Target, bacterial acylphosphatase: MTATWQIVVHGLVQGVGFRAACVVEARRIGLAGWVRNRRDGTVEAIAHGEAEQLLALCEWMRQGPPGAQVSSCDVDRTWVAELPLKGFEQRASI

Starting nanobody, numbered sequentially along the chain: DVQLQESGGGLVQAGGSLRLSCAASGSIKKLFIVGWWRQAPGKEREFVARIEDSSKIYLADSVKGRFTISIDSAENTLALQMNRLKPEDTAVYYCFAVNGKFYWGQGTQVTVSS

Structure prediction before any mutation:
């Protein structure tokens, strides 16, 4: 059973290559969606797939790439995609 | 916030058994997902088992038939019973939970000697 989760990591997570690394990892796991920086200093991913794949991304994001310091990881399991998600890409910051 | 604390790791001979426990600071039955990951030296983290909605059990293929996951409501703990342990099961085992946030523990070492 597939789902779409919003995952938001807090901490020292911007300016450390987080988004680029997240795209690579999410594609390896097989998730659809996207990742972006937010103006509040967080990194936000929207990911669609099986629960096991989504949990794998959460586990990766709690560690992040070298140089990241993740303090917390919010997960919204009720998030609804506006459009069908295909592939995994970096999106413009907001 | 939920605090998670693993216990029960140790050294065991191949073919033996161990039981891991994960204590949670809040009601474990109210967590959407609770489960176990593991990481062996030099390897990527590997999913082991989870319980969704206090009832739906999922096990990795590598542990099916050997590992059992359960919630002890009276003790408010998540348990992982590991039987017929193999050297390949050697890893740090991490408790995790999802409920508005992704929570993780510090890990407990399991070492299986041949």

All structures here, and every gain, loss or lack of change, are computed estimates rather than measurements.

## Candidate 1: F32D and G100L

The binder's F32, in CDR1, rests against target R77, while G100 in CDR3 makes a backbone hydrogen bond with target V75. Together, F32D and G100L are predicted to stabilize the complex, and this candidate becomes the parent. D32 adds a salt bridge to R77 and L100 keeps the backbone bond. Binder R50 and K101 also gain contacts with target L55 and C73, respectively. The new charge pair plausibly helps, though neither edit is tested alone.

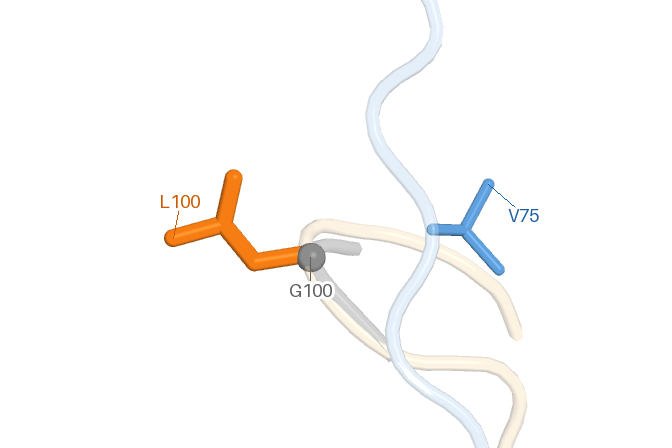
G100L beside target V75, with the old side chain gray, the new one orange and the target blue. The close-ups each come from a single predicted structure, whose polar contacts are dashed; the discussion ignores those that don't recur across predictions.

## Candidate 2: F102L

F102L removes a CDR3 ring that lies against target helix residues C58, E59 and R62 and strand residue C73. The modelled interface deteriorates sharply. Leucine keeps the backbone bond to target C73 but loses E59, and other contacts with target L55 and C73 lapse. It is probably too small to fill the space between helix and strand.

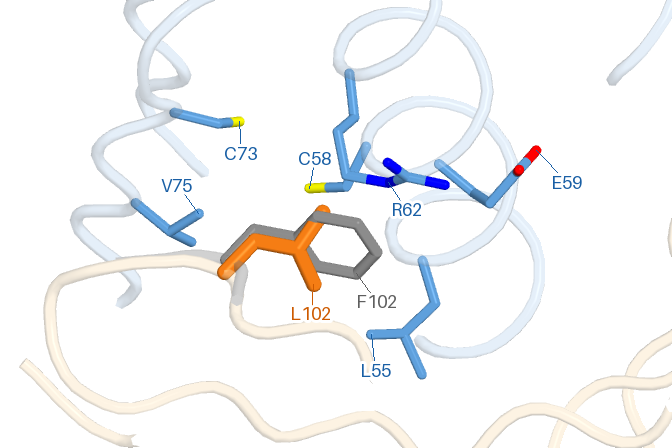
F102L among target C58, E59, R62 and C73.

## Candidate 3: V98I and F102S

These CDR3 edits enlarge V98, which touches target V75, and replace the F102 ring beside the target helix. They are predicted to destabilize the complex greatly, and no reliable binding pose emerges. Losing the ring is the likelier cause, given the result with leucine, but I98 may contribute.

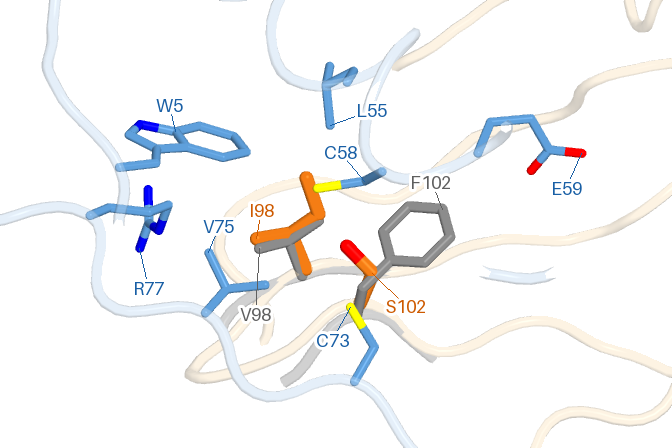
V98I and F102S overlaid on the parent's pose, near target C58, E59, C73 and V75.

## Candidate 4: D32L

D32L replaces the binder aspartate that pairs with target R77. A large deterioration of the modelled interface follows. Leucine still touches R77 but cannot form the salt bridge, and no other contact changes. This suggests that the negative charge matters more here than simple contact.

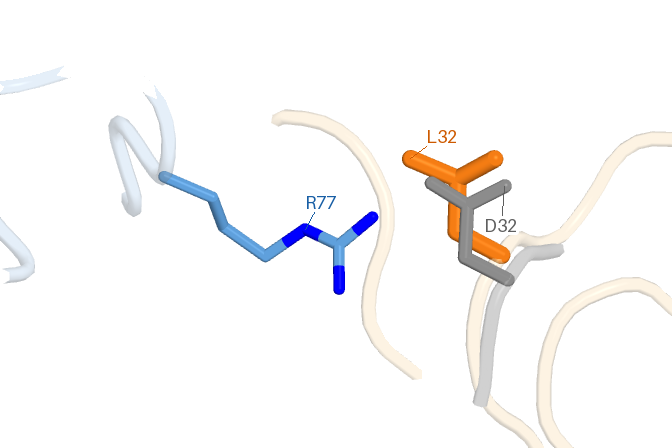
D32L next to target R77.

## Candidate 5: K101R and F102Y

In CDR3, K101 touches target C73 and forms a salt bridge with D74, while F102 meets the helix and strand. K101R with F102Y is predicted to be strongly destabilizing. The binder can no longer be placed with confidence, so contacts cannot explain why two conservative edits cost so much.

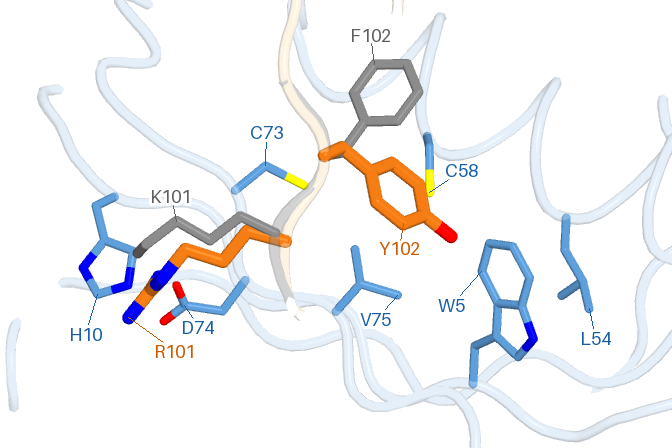
K101R and F102Y on the parent's pose, with target C58, C73, D74 and V75.

## Candidate 6: N99I and L100F

Binder N99 only grazes target V75 and R77, and L100 bonds to V75 through its backbone. With N99I and L100F, the modelled interface deteriorates severely, leaving no dependable pose. The pair may distort the CDR3 turn, although their effects cannot be separated here.

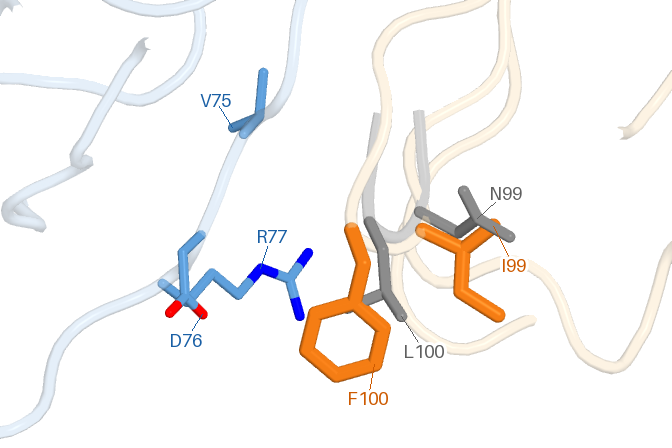
N99I and L100F near target V75, D76 and R77.

## Candidate 7: L100P

L100P puts proline where the binder's backbone bonds to target V75. The edit is predicted to destabilize the complex markedly. That bond survives, but neighbouring K101 loses its salt bridge with target D74, and both K101 and binder W104 lose contact with target C73. Proline's restricted backbone probably shifts the residues that follow it.

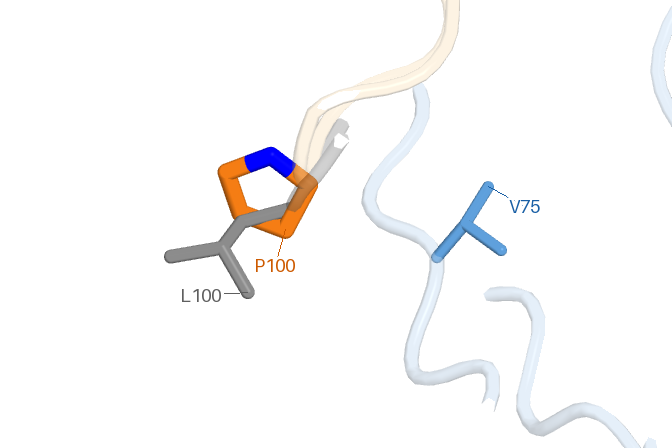
L100P beside target V75.

## Candidate 8: I33L and L100K

I33L alters a CDR1 residue resting on target W5 and L55, and L100K adds a charge at the position bonded to target V75. The modelled interface deteriorates. L33 keeps L55 but trades W5 for target R77, while K100 retains the backbone bond. Binder K101 and W104 both lose target C73. Looser packing may be responsible, but neither edit is isolated.

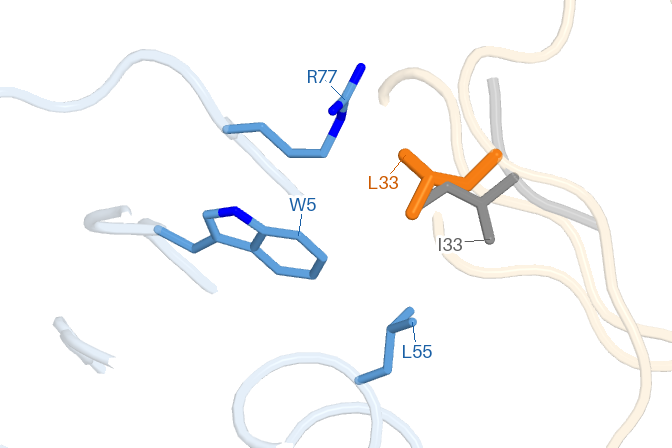
I33L among target W5, L55 and R77.

## Candidate 9: D32N and K101E

Binder D32 and K101 form salt bridges with target R77 and D74, respectively. Combining D32N with K101E is predicted to destabilize the complex substantially. N32 offers R77 a hydrogen bond in place of the bridge, and E101 brings a negative charge close to D74. Losing both charge pairs while adding repulsion is a likely explanation.

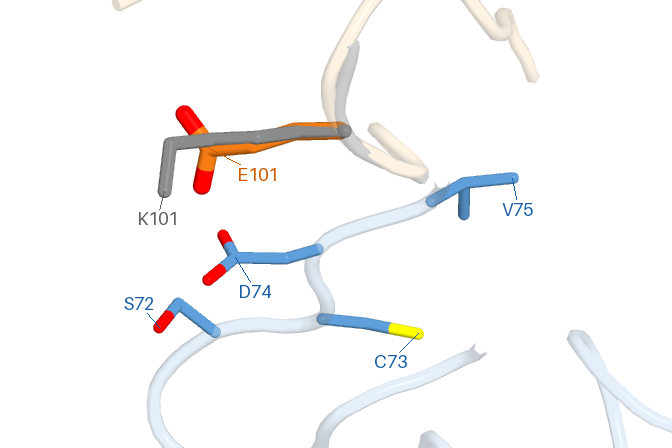
K101E along the target strand from S72 to V75.

## Candidate 10: L100F

L100F now comes alone, at the CDR3 position whose backbone pairs with target V75. The modelled interface improves, making this the new parent. F100 keeps the same bond and adds no contact, so the contacts do not explain the gain. The result points to N99I, alone or in combination, as the problem in candidate 6.

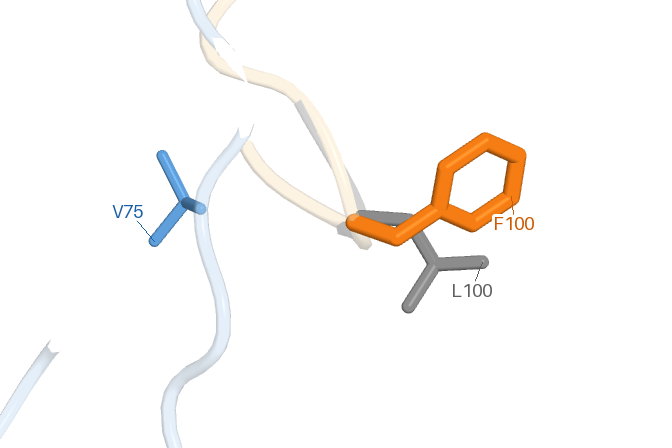
L100F beside target V75.

## Candidate 11: R50T and F102R

R50 in CDR2 touches target L55 and forms a salt bridge with E52, while binder F102 sits between the target's helix and strand. R50T and F102R are predicted to destabilize the complex severely, and no trustworthy pose remains. Threonine cannot keep the bridge, and arginine would put a charge into a partly nonpolar site, so either could be to blame.

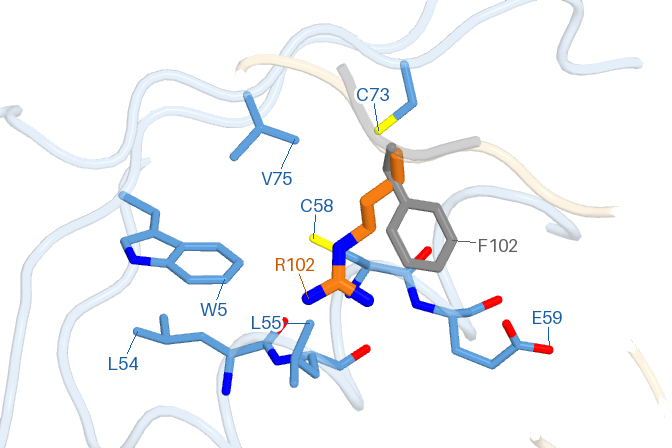
F102R overlaid on the parent's pose, among target L55, C58, E59 and C73.

## Candidate 12: I33V and K101Y

I33V shortens a binder side chain touching target L55, and K101Y replaces the lysine paired with target D74. The modelled interface deteriorates greatly. With the binder's placement uncertain, loss of the D74 salt bridge is only a plausible cause, and reduced packing by valine is another.

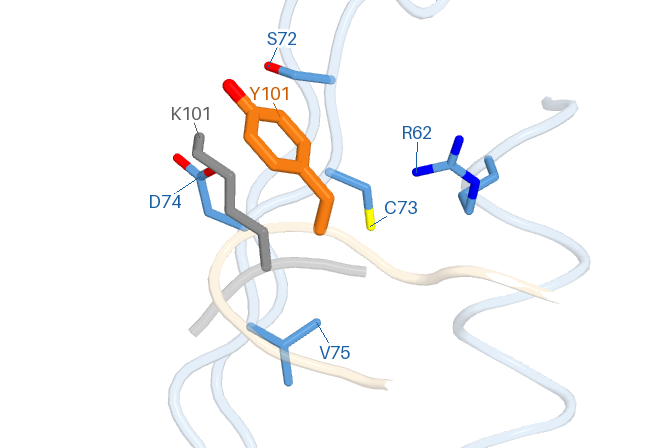
K101Y near target R62, C73 and D74.

## Candidate 13: N99Y

N99Y enlarges a CDR3 residue in only faint contact with target V75 and R77. It is predicted to destabilize the complex. Tyrosine finds no lasting partner, while binder V98 gains target R77 and binder W104 loses target S72. The ring may nudge the loop without offering anything in return.

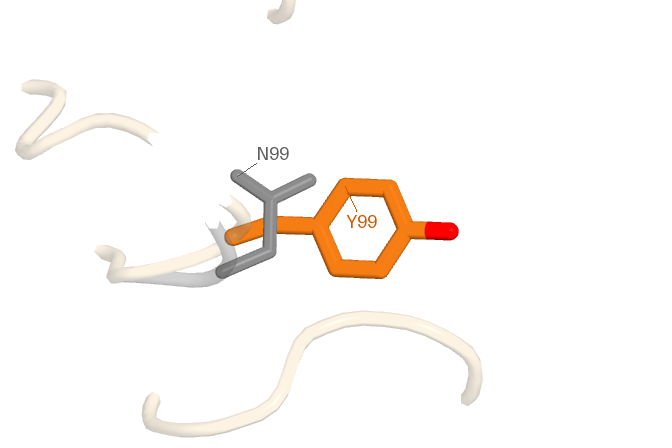
N99Y, with no target residue close enough to draw.

## Candidate 14: F100K and F102Y

Binder F100 makes the backbone bond to target V75, and F102 contacts target C58, E59, R62 and C73. With F100K and F102Y the modelled interface improves, and both edits pass into the parent. Both positions keep their backbone bonds, and Y102 preserves the ring's contacts while adding a hydrogen bond to E59. Elsewhere, binder W104 loses target S72 and C73, and binder R45 approaches the like-charged target R62. The new hydrogen bond may outweigh these changes, but K100 could share the credit, and tyrosine fares poorly alongside K101R in candidate 5.

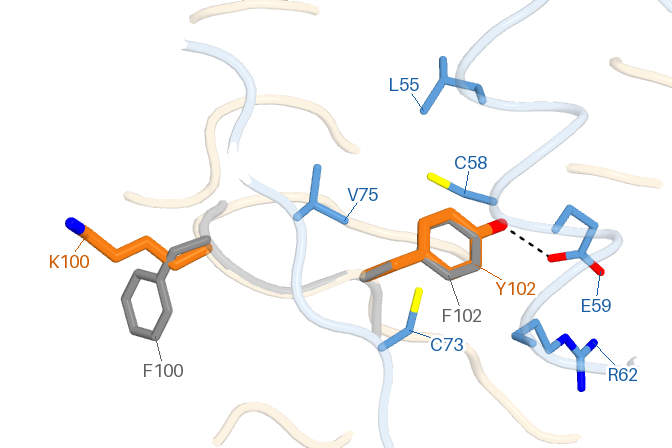
F100K and F102Y with target C58, E59, R62, C73 and V75.

## Candidate 15: K100L and K101V

K100L and K101V remove two CDR3 lysines, the first backbone-bonded to target V75 and the second paired with target D74. The predicted destabilization is large, with no convincing pose. Since leucine at 100 is tolerated in an earlier parent, suspicion falls mainly on losing the K101 salt bridge.

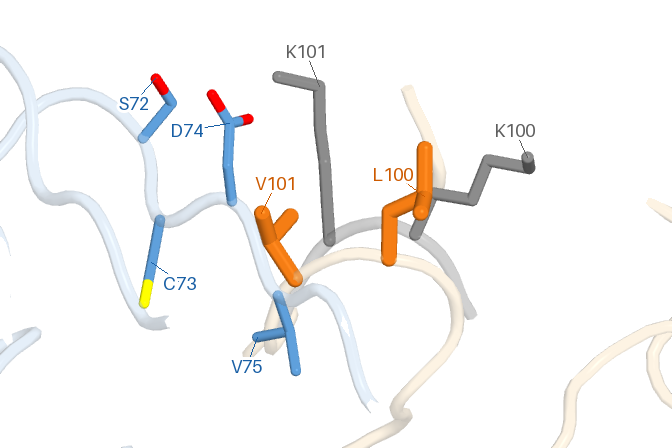
K100L and K101V on the parent's pose, along target S72 to V75.

## Candidate 16: D32E

D32E lengthens the acidic CDR1 side chain paired with target R77. The modelled interface is essentially unchanged, and the parent keeps D32. Glutamate makes the same contact and salt bridge, suggesting that charge counts for more than exact length.

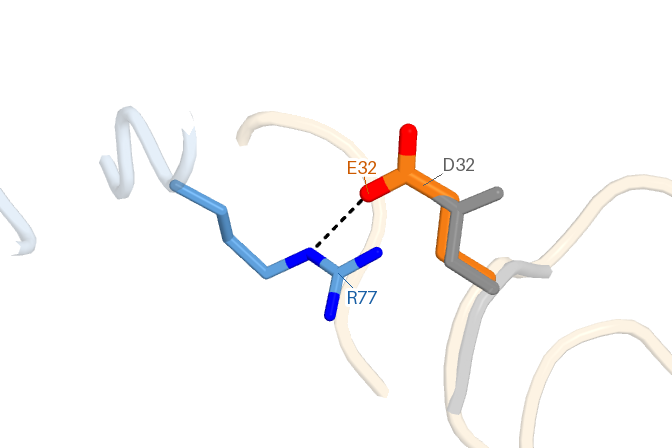
D32E next to target R77.

## Candidate 17: N99L and Y102I

Binder N99 brushes target V75 and R77, while Y102 lies between helix and strand and hydrogen-bonds to target E59. N99L with Y102I makes the modelled interface deteriorate sharply, and the pose becomes unreliable. Loss of the ring fits the other nonaromatic replacements at 102, although earlier edits at 99 also fare badly.

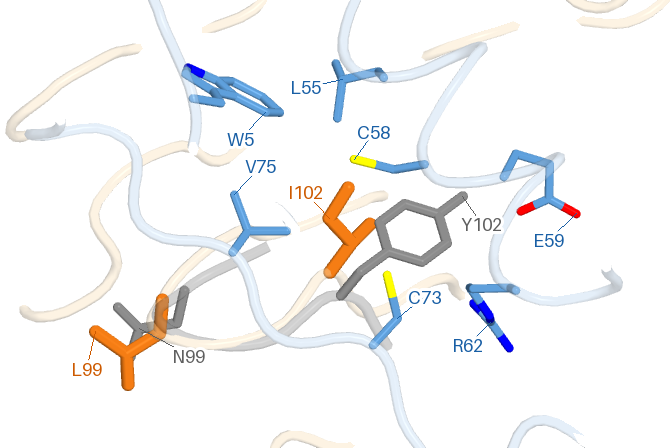
N99L and Y102I near target C58, E59, R62, C73, V75 and R77.

## What this target wants from a binder

The best design is candidate 14, which carries F32D, G100K and F102Y and is predicted to form a much more stable complex than the starting nanobody.

Its sequence: DVQLQESGGGLVQAGGSLRLSCAASGSIKKLDIVGWWRQAPGKEREFVARIEDSSKIYLADSVKGRFTISIDSAENTLALQMNRLKPEDTAVYYCFAVNKKYYWGQGTQVTVSS

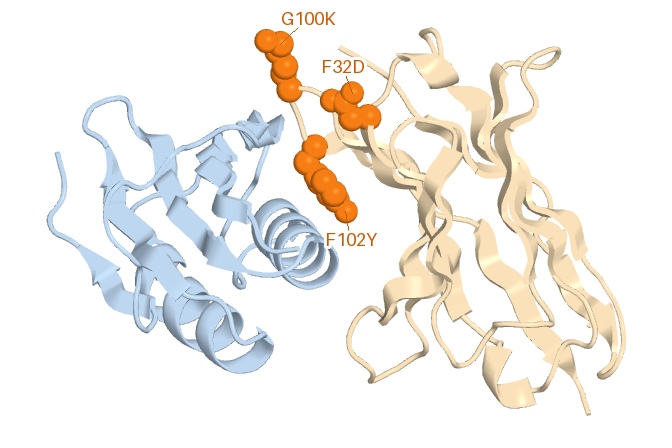
The final complex, with the target pale blue, the binder pale orange and the side chains changed by F32D, G100K and F102Y as orange spheres.

The predictions favor a CDR3 that pairs with the target strand, through backbone bonds from binder positions 100 and 102 to target V75 and C73. Position 102 suits phenylalanine or tyrosine, whose ring also meets the target helix, with tyrosine able to hydrogen-bond to E59. Position 100 is more permissive, holding leucine, phenylalanine or lysine in successive parents.

They also favor complementary charges: an acid at binder 32 for target R77, and lysine at binder 101 for target D74. Every candidate replacing K101 fares much worse, even with arginine, though each carries a second edit.

Around this core, the final model has binder I33, W37 and F96 against target L55, and binder V98 against target V75. Binder E44, R45 and R50 form salt bridges with target R28, E59 and E52, respectively. None of these supporting positions is tested alone.

The predictions argue against nonaromatic residues at binder 102, proline at 100, large hydrophobic replacements for N99, and removing the charge at 32 or 101.